# Fitting a helical minibinder to a DUF1871 protein

The starting design is an 85-residue minibinder that lays its second and third helices across a DUF1871 domain-containing protein from Gemmatimonadaceae. All structures and binding outcomes here come from a prediction model, not from measurement.

Target: MSDDDAHLIAAVSEVLFARWDPIGAKAMDPAWPRDEYEGYAASVLALVRANASDDVVAELLARIEDHWMGLTPSPLAGRIEVAAQLRAVVRQSRERHG

Starting design: DREIREAVRELARQVDYFVRLLRRHRPGDDLAEVQVANREFFRLFLRYREEYGGNPEFRRVLRYGLRRHFRAFRRFLRRERRSRQ

Binder helix 2 runs from target W68 to target I23 and M28, forming backbone hydrogen bonds along the way. Helix 3 crosses target W32, P33 and the acidic D35, E36 and E38. Every replacement is in the binder, and each variant is built on and compared with the current lead, initially the starting design.

## The backbone contacts and the M28 edge

The first variant is R39A+R49I+R78K. R39 hydrogen-bonds to the backbone of target H67, R49 does the same at target I23, and R78 grazes target E38. Predicted binding is sharply reduced. The model cannot place the binder reliably, plausibly because alanine and isoleucine lack side-chain hydrogen-bond donors.

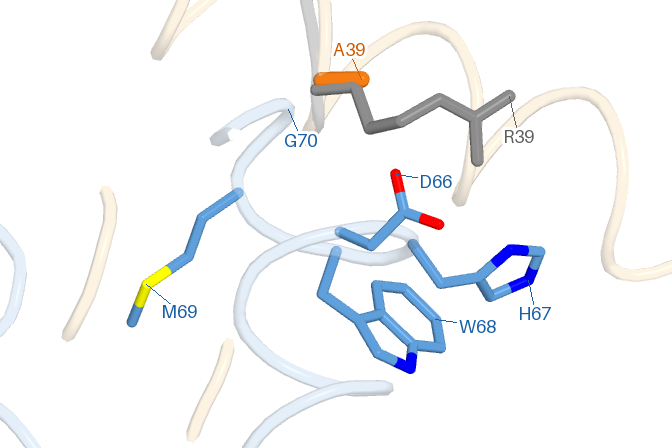
R39A near target H67, W68 and G70, with the old side chain gray, the new one orange and target residues blue. These views use one predicted model apiece and draw its polar contacts as dashes; the discussion ignores those that don't recur across predictions.

R59F+G65A changes two helix 3 positions: R59 only brushes target M28, and G65 has no lasting target contact. This is expected to help greatly, and it becomes the current lead. F59 rests against M28, while binder R63 gains a hydrogen bond to that residue's backbone and binder F45 reaches target I23. An aromatic ring suits methionine, and alanine favors helices more than glycine does, so either replacement could contribute.

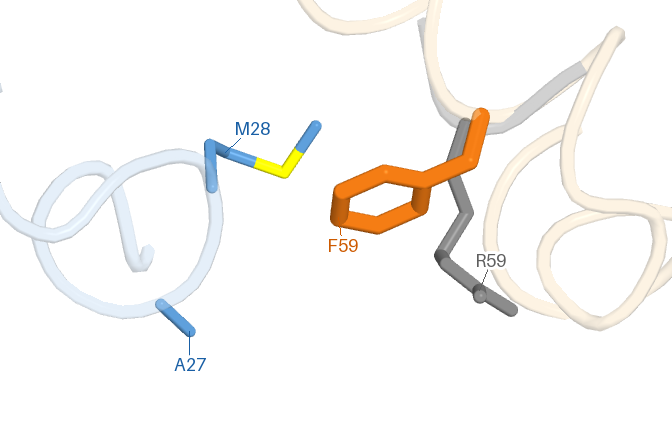
R59F beside target A27 and M28, with the old binder laid onto the new pose.

## Around W32 and the acidic patch

In L66F+R67F, the leucine touches target I23, A25 and W32, while the arginine lies against W32 and P33 and forms a salt bridge with E36. The predicted effect is strongly negative. F66 still reaches I23 and W32, but F67 keeps only P33. Losing a positive charge beside this acidic surface is a likely cost.

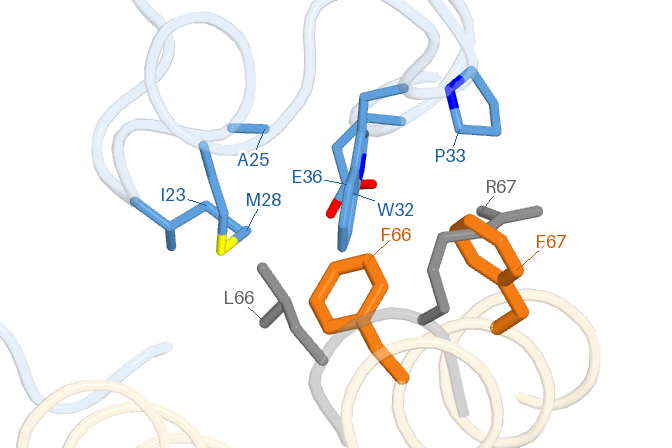
L66F+R67F among target I23, W32, P33 and E36.

F42L+F70A shrinks two aromatics. F42 contacts target I23 and M69, and F70 contacts target I23, W32, E36 and Y37. By the model, this variant is less likely to bind. L42 holds only M69, and A70 hardly reaches E36. Thinner coverage of I23 may matter, though the replacements cannot be judged separately.

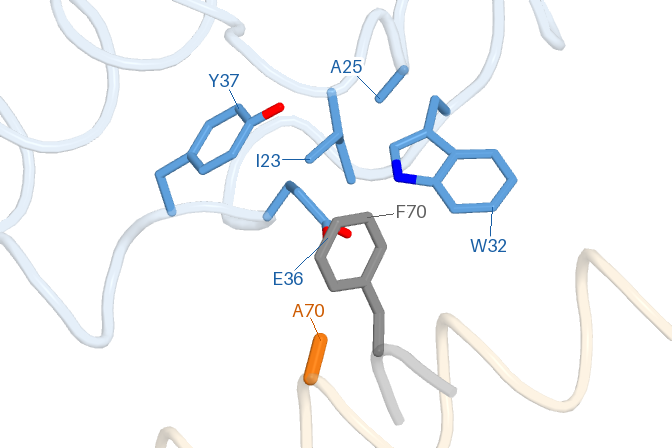
F70A near target I23, W32, E36 and Y37.

Q35P+L62E replaces a glutamine lying against target W68 and a leucine skimming target M28. It is predicted to destabilize the complex severely, and no dependable binding mode emerges. Proline may distort helix 2, and glutamate is a poor partner for methionine.

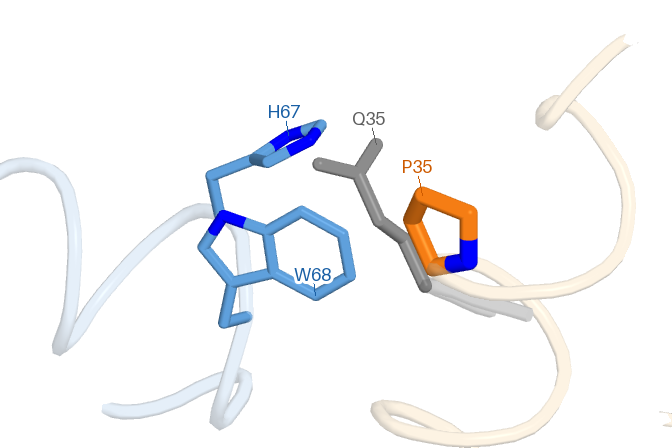
Q35P beside target H67 and W68.

Next is R63F+R67M. R63 hydrogen-bonds to target M28's backbone and touches D29 and W32, while R67 pairs with target E36. Predicted binding falls steeply. Both new side chains still meet W32, but the hydrogen bond and salt bridge disappear. As with the phenylalanine at 67, nonpolar contact seems a poor substitute for charge.

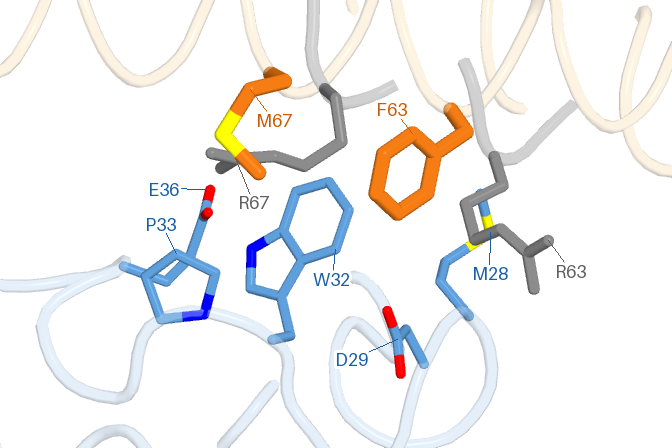
R63F+R67M around target M28, D29, W32, P33 and E36.

## The two helices across I23 and M69

R39L+F42I alters the middle of helix 2, where R39 bonds to target H67's backbone and touches M69 and G70, and F42 spans target I23 and M69. This is expected to hurt badly. The binder finds no convincing position, perhaps because leucine cannot supply the hydrogen bond and isoleucine has less reach than phenylalanine.

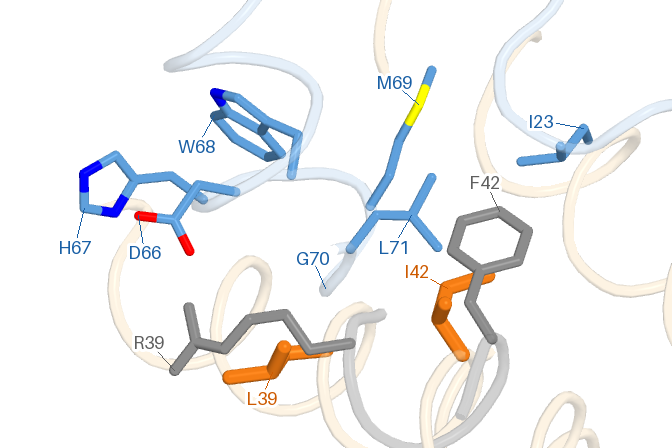
R39L+F42I near target I23, H67, M69 and G70.

With L62F+F70M, the residues replaced are L62, at the fringe of target M28, and F70, against target I23, W32, E36 and Y37. The model rates binding as much less likely. F62 makes no consistent contact, and M70 retains I23 and E36. Neighboring contacts shift too, but none clearly explains so large a drop.

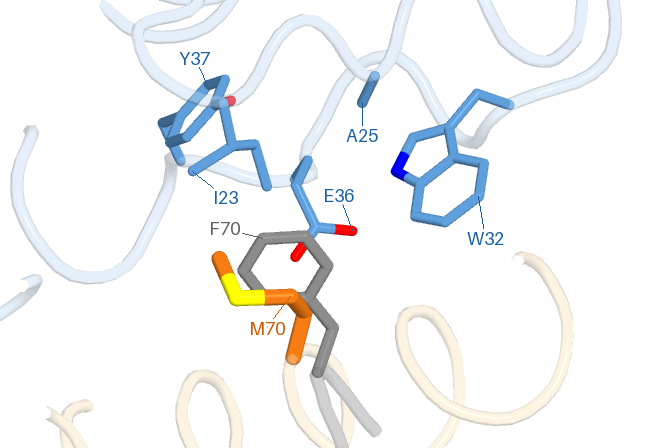
F70M facing target I23, W32, E36 and Y37.

Q35A+R63Y+F70A removes Q35 from target W68, R63 from target M28, D29 and W32, and F70 from its patch around target E36. Predicted binding is improved, making this the current lead. A35 touches H67 and W68, Y63 lies over W32 and P33, and binder R67 adds a salt bridge with target D35. A70 again makes little contact, so F70 is dispensable in this setting, as is R63's hydrogen bond. Tyrosine suits a tryptophan and proline surface, but its contribution is not isolated.

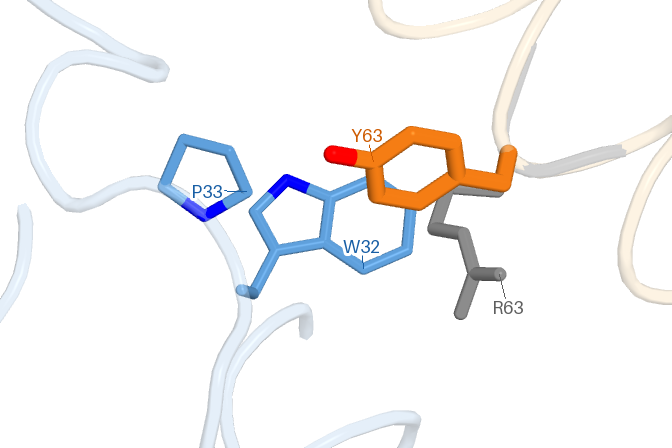
R63Y against target W32 and P33, with the old binder laid onto the new pose.

## The W68 end

D30P+L31E+F42L involves loop residue D30, which has no regular target contact, L31 against target W68, and F42 against target I23 and M69. The predicted effect is large and negative. No reliable complex forms in the model, so the cause is unclear, although F42L also featured in an earlier decline.

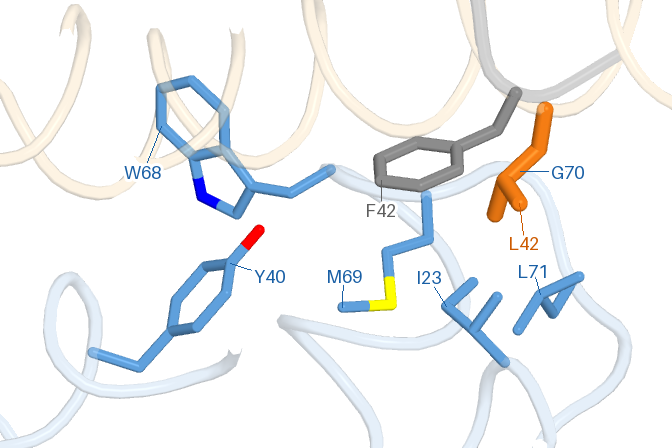
F42L near target I23 and M69, with the variant laid onto the earlier design's pose.

L31E+H69E+L77M again replaces the leucine against target W68, along with H69, which makes no steady contact, and L77, against target G39. It is predicted to stabilize the complex and takes over as the current lead. M77 keeps the G39 contact, now joined by binder F73, which may mean a closer fit over the glycine. However, E31 scarcely reaches W68 and E69 sits near the like charge of target E36, so the contacts explain the gain poorly.

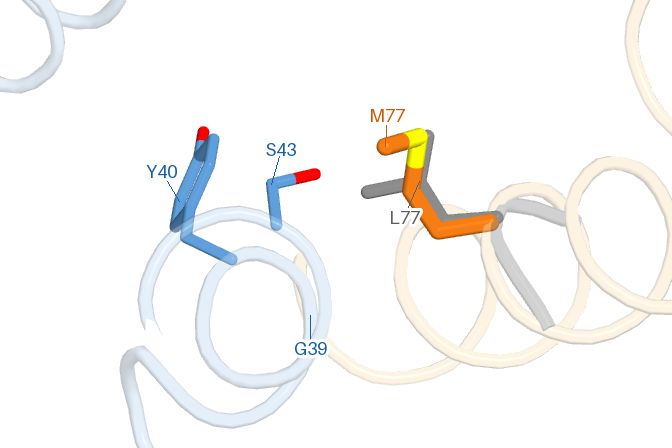
L77M beside target G39, Y40 and S43.

## The D35 and E36 pair and the I23 patch

In R67V+A70I+F76Y, R67 bridges target D35 and E36, A70 just reaches E36, and F76 brushes target W68. Binding becomes far less likely, by the model, and the binder's placement is uncertain. Valine cannot form those salt bridges, a probable part of the cost.

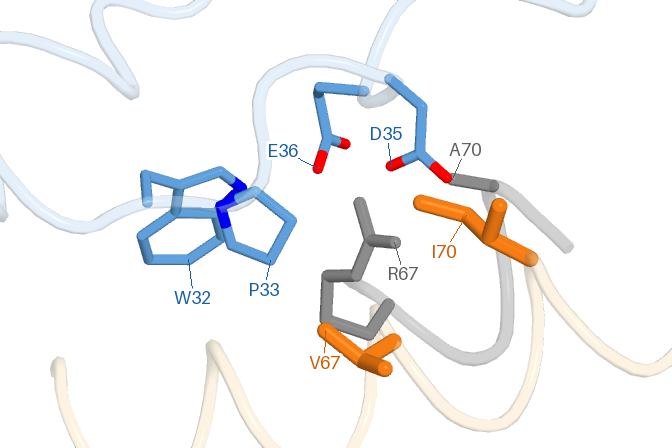
R67V+A70I near target W32, P33, D35 and E36, with the variant laid onto the earlier design's pose.

F42Y+R49K+R67H replaces F42 at target I23 and M69, R49 at the I23 backbone and M28, and R67 at the acidic pair. Predicted binding is greatly reduced. Y42 keeps both partners, but K49 loses the hydrogen bond and H67 of the binder loses steady contact altogether. Arginine's reach and hydrogen-bonding geometry may matter alongside its charge.

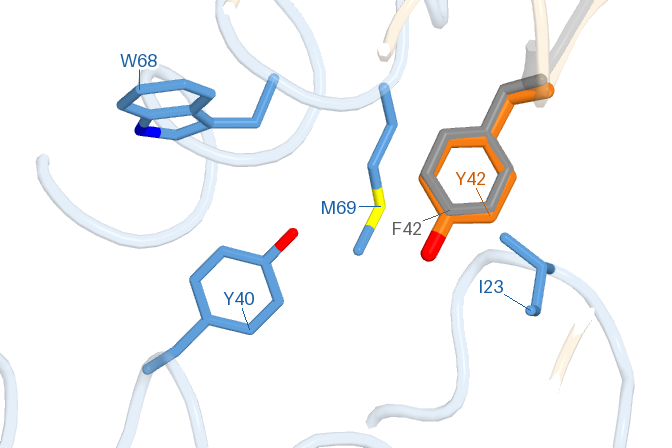
F42Y among target I23, Y40, W68 and M69.

## Helix 2 and its neighbors on helix 3

R39Y+F42V+M77H changes the arginine bonded to target H67, the phenylalanine on target I23 and M69, and the methionine over target G39. This is expected to hurt considerably. The model settles on no clear arrangement; tyrosine may be unable to copy arginine's bond, and valine is probably too short for the patch.

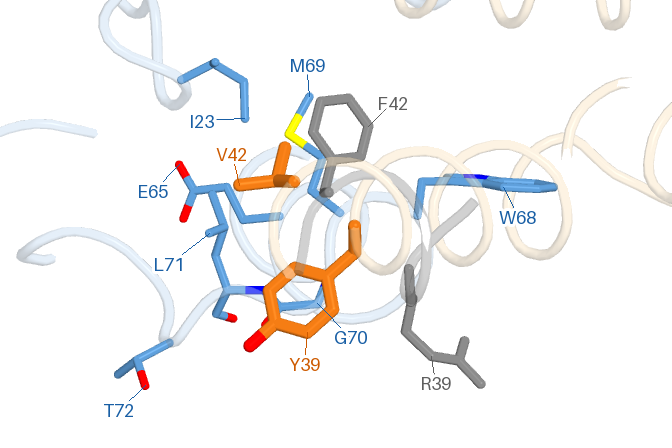
R39Y+F42V near target I23, M69 and G70, with the variant laid onto the earlier design's pose.

For E31W+V34D+R39L, E31 grazes target W68, V34 rests on it, and R39 bonds to target H67. The complex is predicted to be strongly destabilized, with no trustworthy pose. Besides removing R39's donor group, the variant puts a charge where valine met an aromatic ring, which is probably unfavorable.

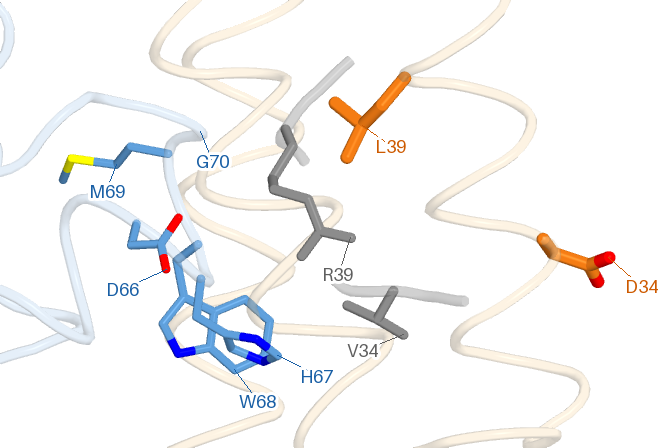
R39L+V34D near target H67, W68 and M69, with the variant laid onto the earlier design's pose.

F42Y+Y63H exchanges the rings lying on target I23 and M69 and on target W32 and P33, respectively. The predicted effect is negative. Y42 preserves its contacts, though binder F45 loses I23, and H63 keeps only W32. The smaller histidine may cover too little, or tyrosine's hydroxyl may disturb a nonpolar site.

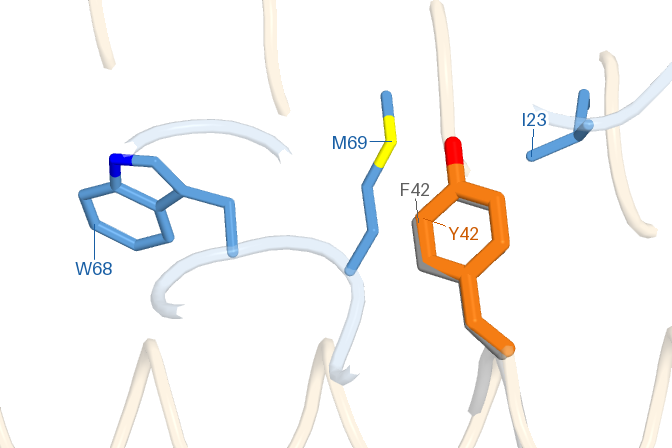
F42Y next to target I23, W68 and M69.

A35V+N38I+R81F replaces A35 against target H67 and W68, N38 hydrogen-bonded to W68's backbone, and R81 against target A42. Predicted binding drops markedly, and the model cannot locate the binder with confidence. Isoleucine cannot make N38's bond, and two new beta-branched residues could strain helix 2.

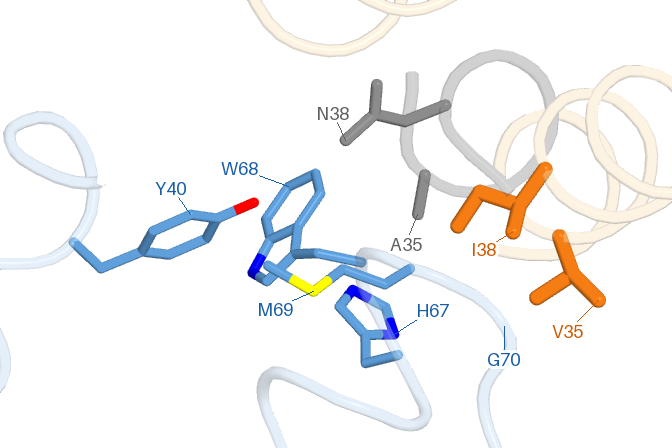
A35V+N38I near target H67 and W68, with the variant laid onto the earlier design's pose.

R39T+F42Y+R67Y replaces R39 at target H67, F42 at target I23 and M69, and R67 at target D35 and E36. This variant is much less likely to bind, by the model. No well-defined pose results, plausibly because threonine is too short for R39's bond and tyrosine lacks R67's charge.

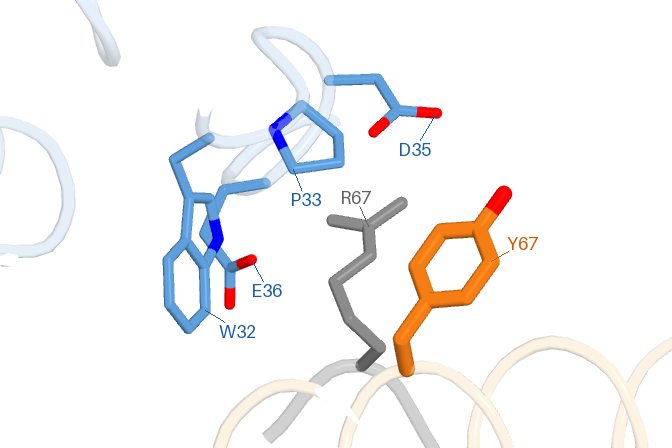
R67Y near target W32, P33, D35 and E36, with the variant laid onto the earlier design's pose.

## What this surface wants

The best design carries L31E+Q35A+R59F+R63Y+G65A+H69E+F70A+L77M. Its interface is modelled with confidence, and its predicted binding is far better than the starting design's.

Final design: DREIREAVRELARQVDYFVRLLRRHRPGDDEAEVAVANREFFRLFLRYREEYGGNPEFFRVLYYALRREARAFRRFMRRERRSRQ

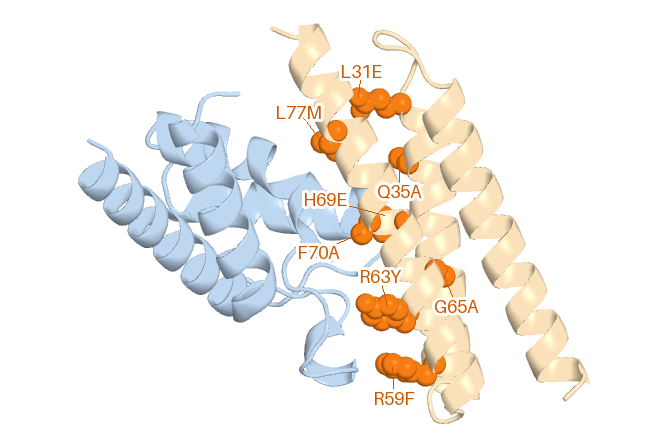
The whole final complex, with the target pale blue, the binder pale orange and side chains that differ from the start as orange spheres.

On helix 2, the predictions favor hydrogen-bond donors at N38, R39 and R49, reaching the backbone of target W68, H67 and I23. They also favor F42 across target I23 and M69, with V34 and A35 against W68.

On helix 3, they favor F59 on target M28, Y63 over target W32 and P33, and R67 pairing with target D35 and E36. Binder R74, never varied, bridges target D35 and E38, while F73 and M77 cover target G39. Position 70 can be small in this arrangement.

Above all, the predictions argue against replacing R39, F42 or R67, since every variant that does so fares worse. They also discourage proline within helix 2 and trading polar anchors for hydrophobic bulk. Because every variant combines replacements, these preferences remain inferences at the level of single residues.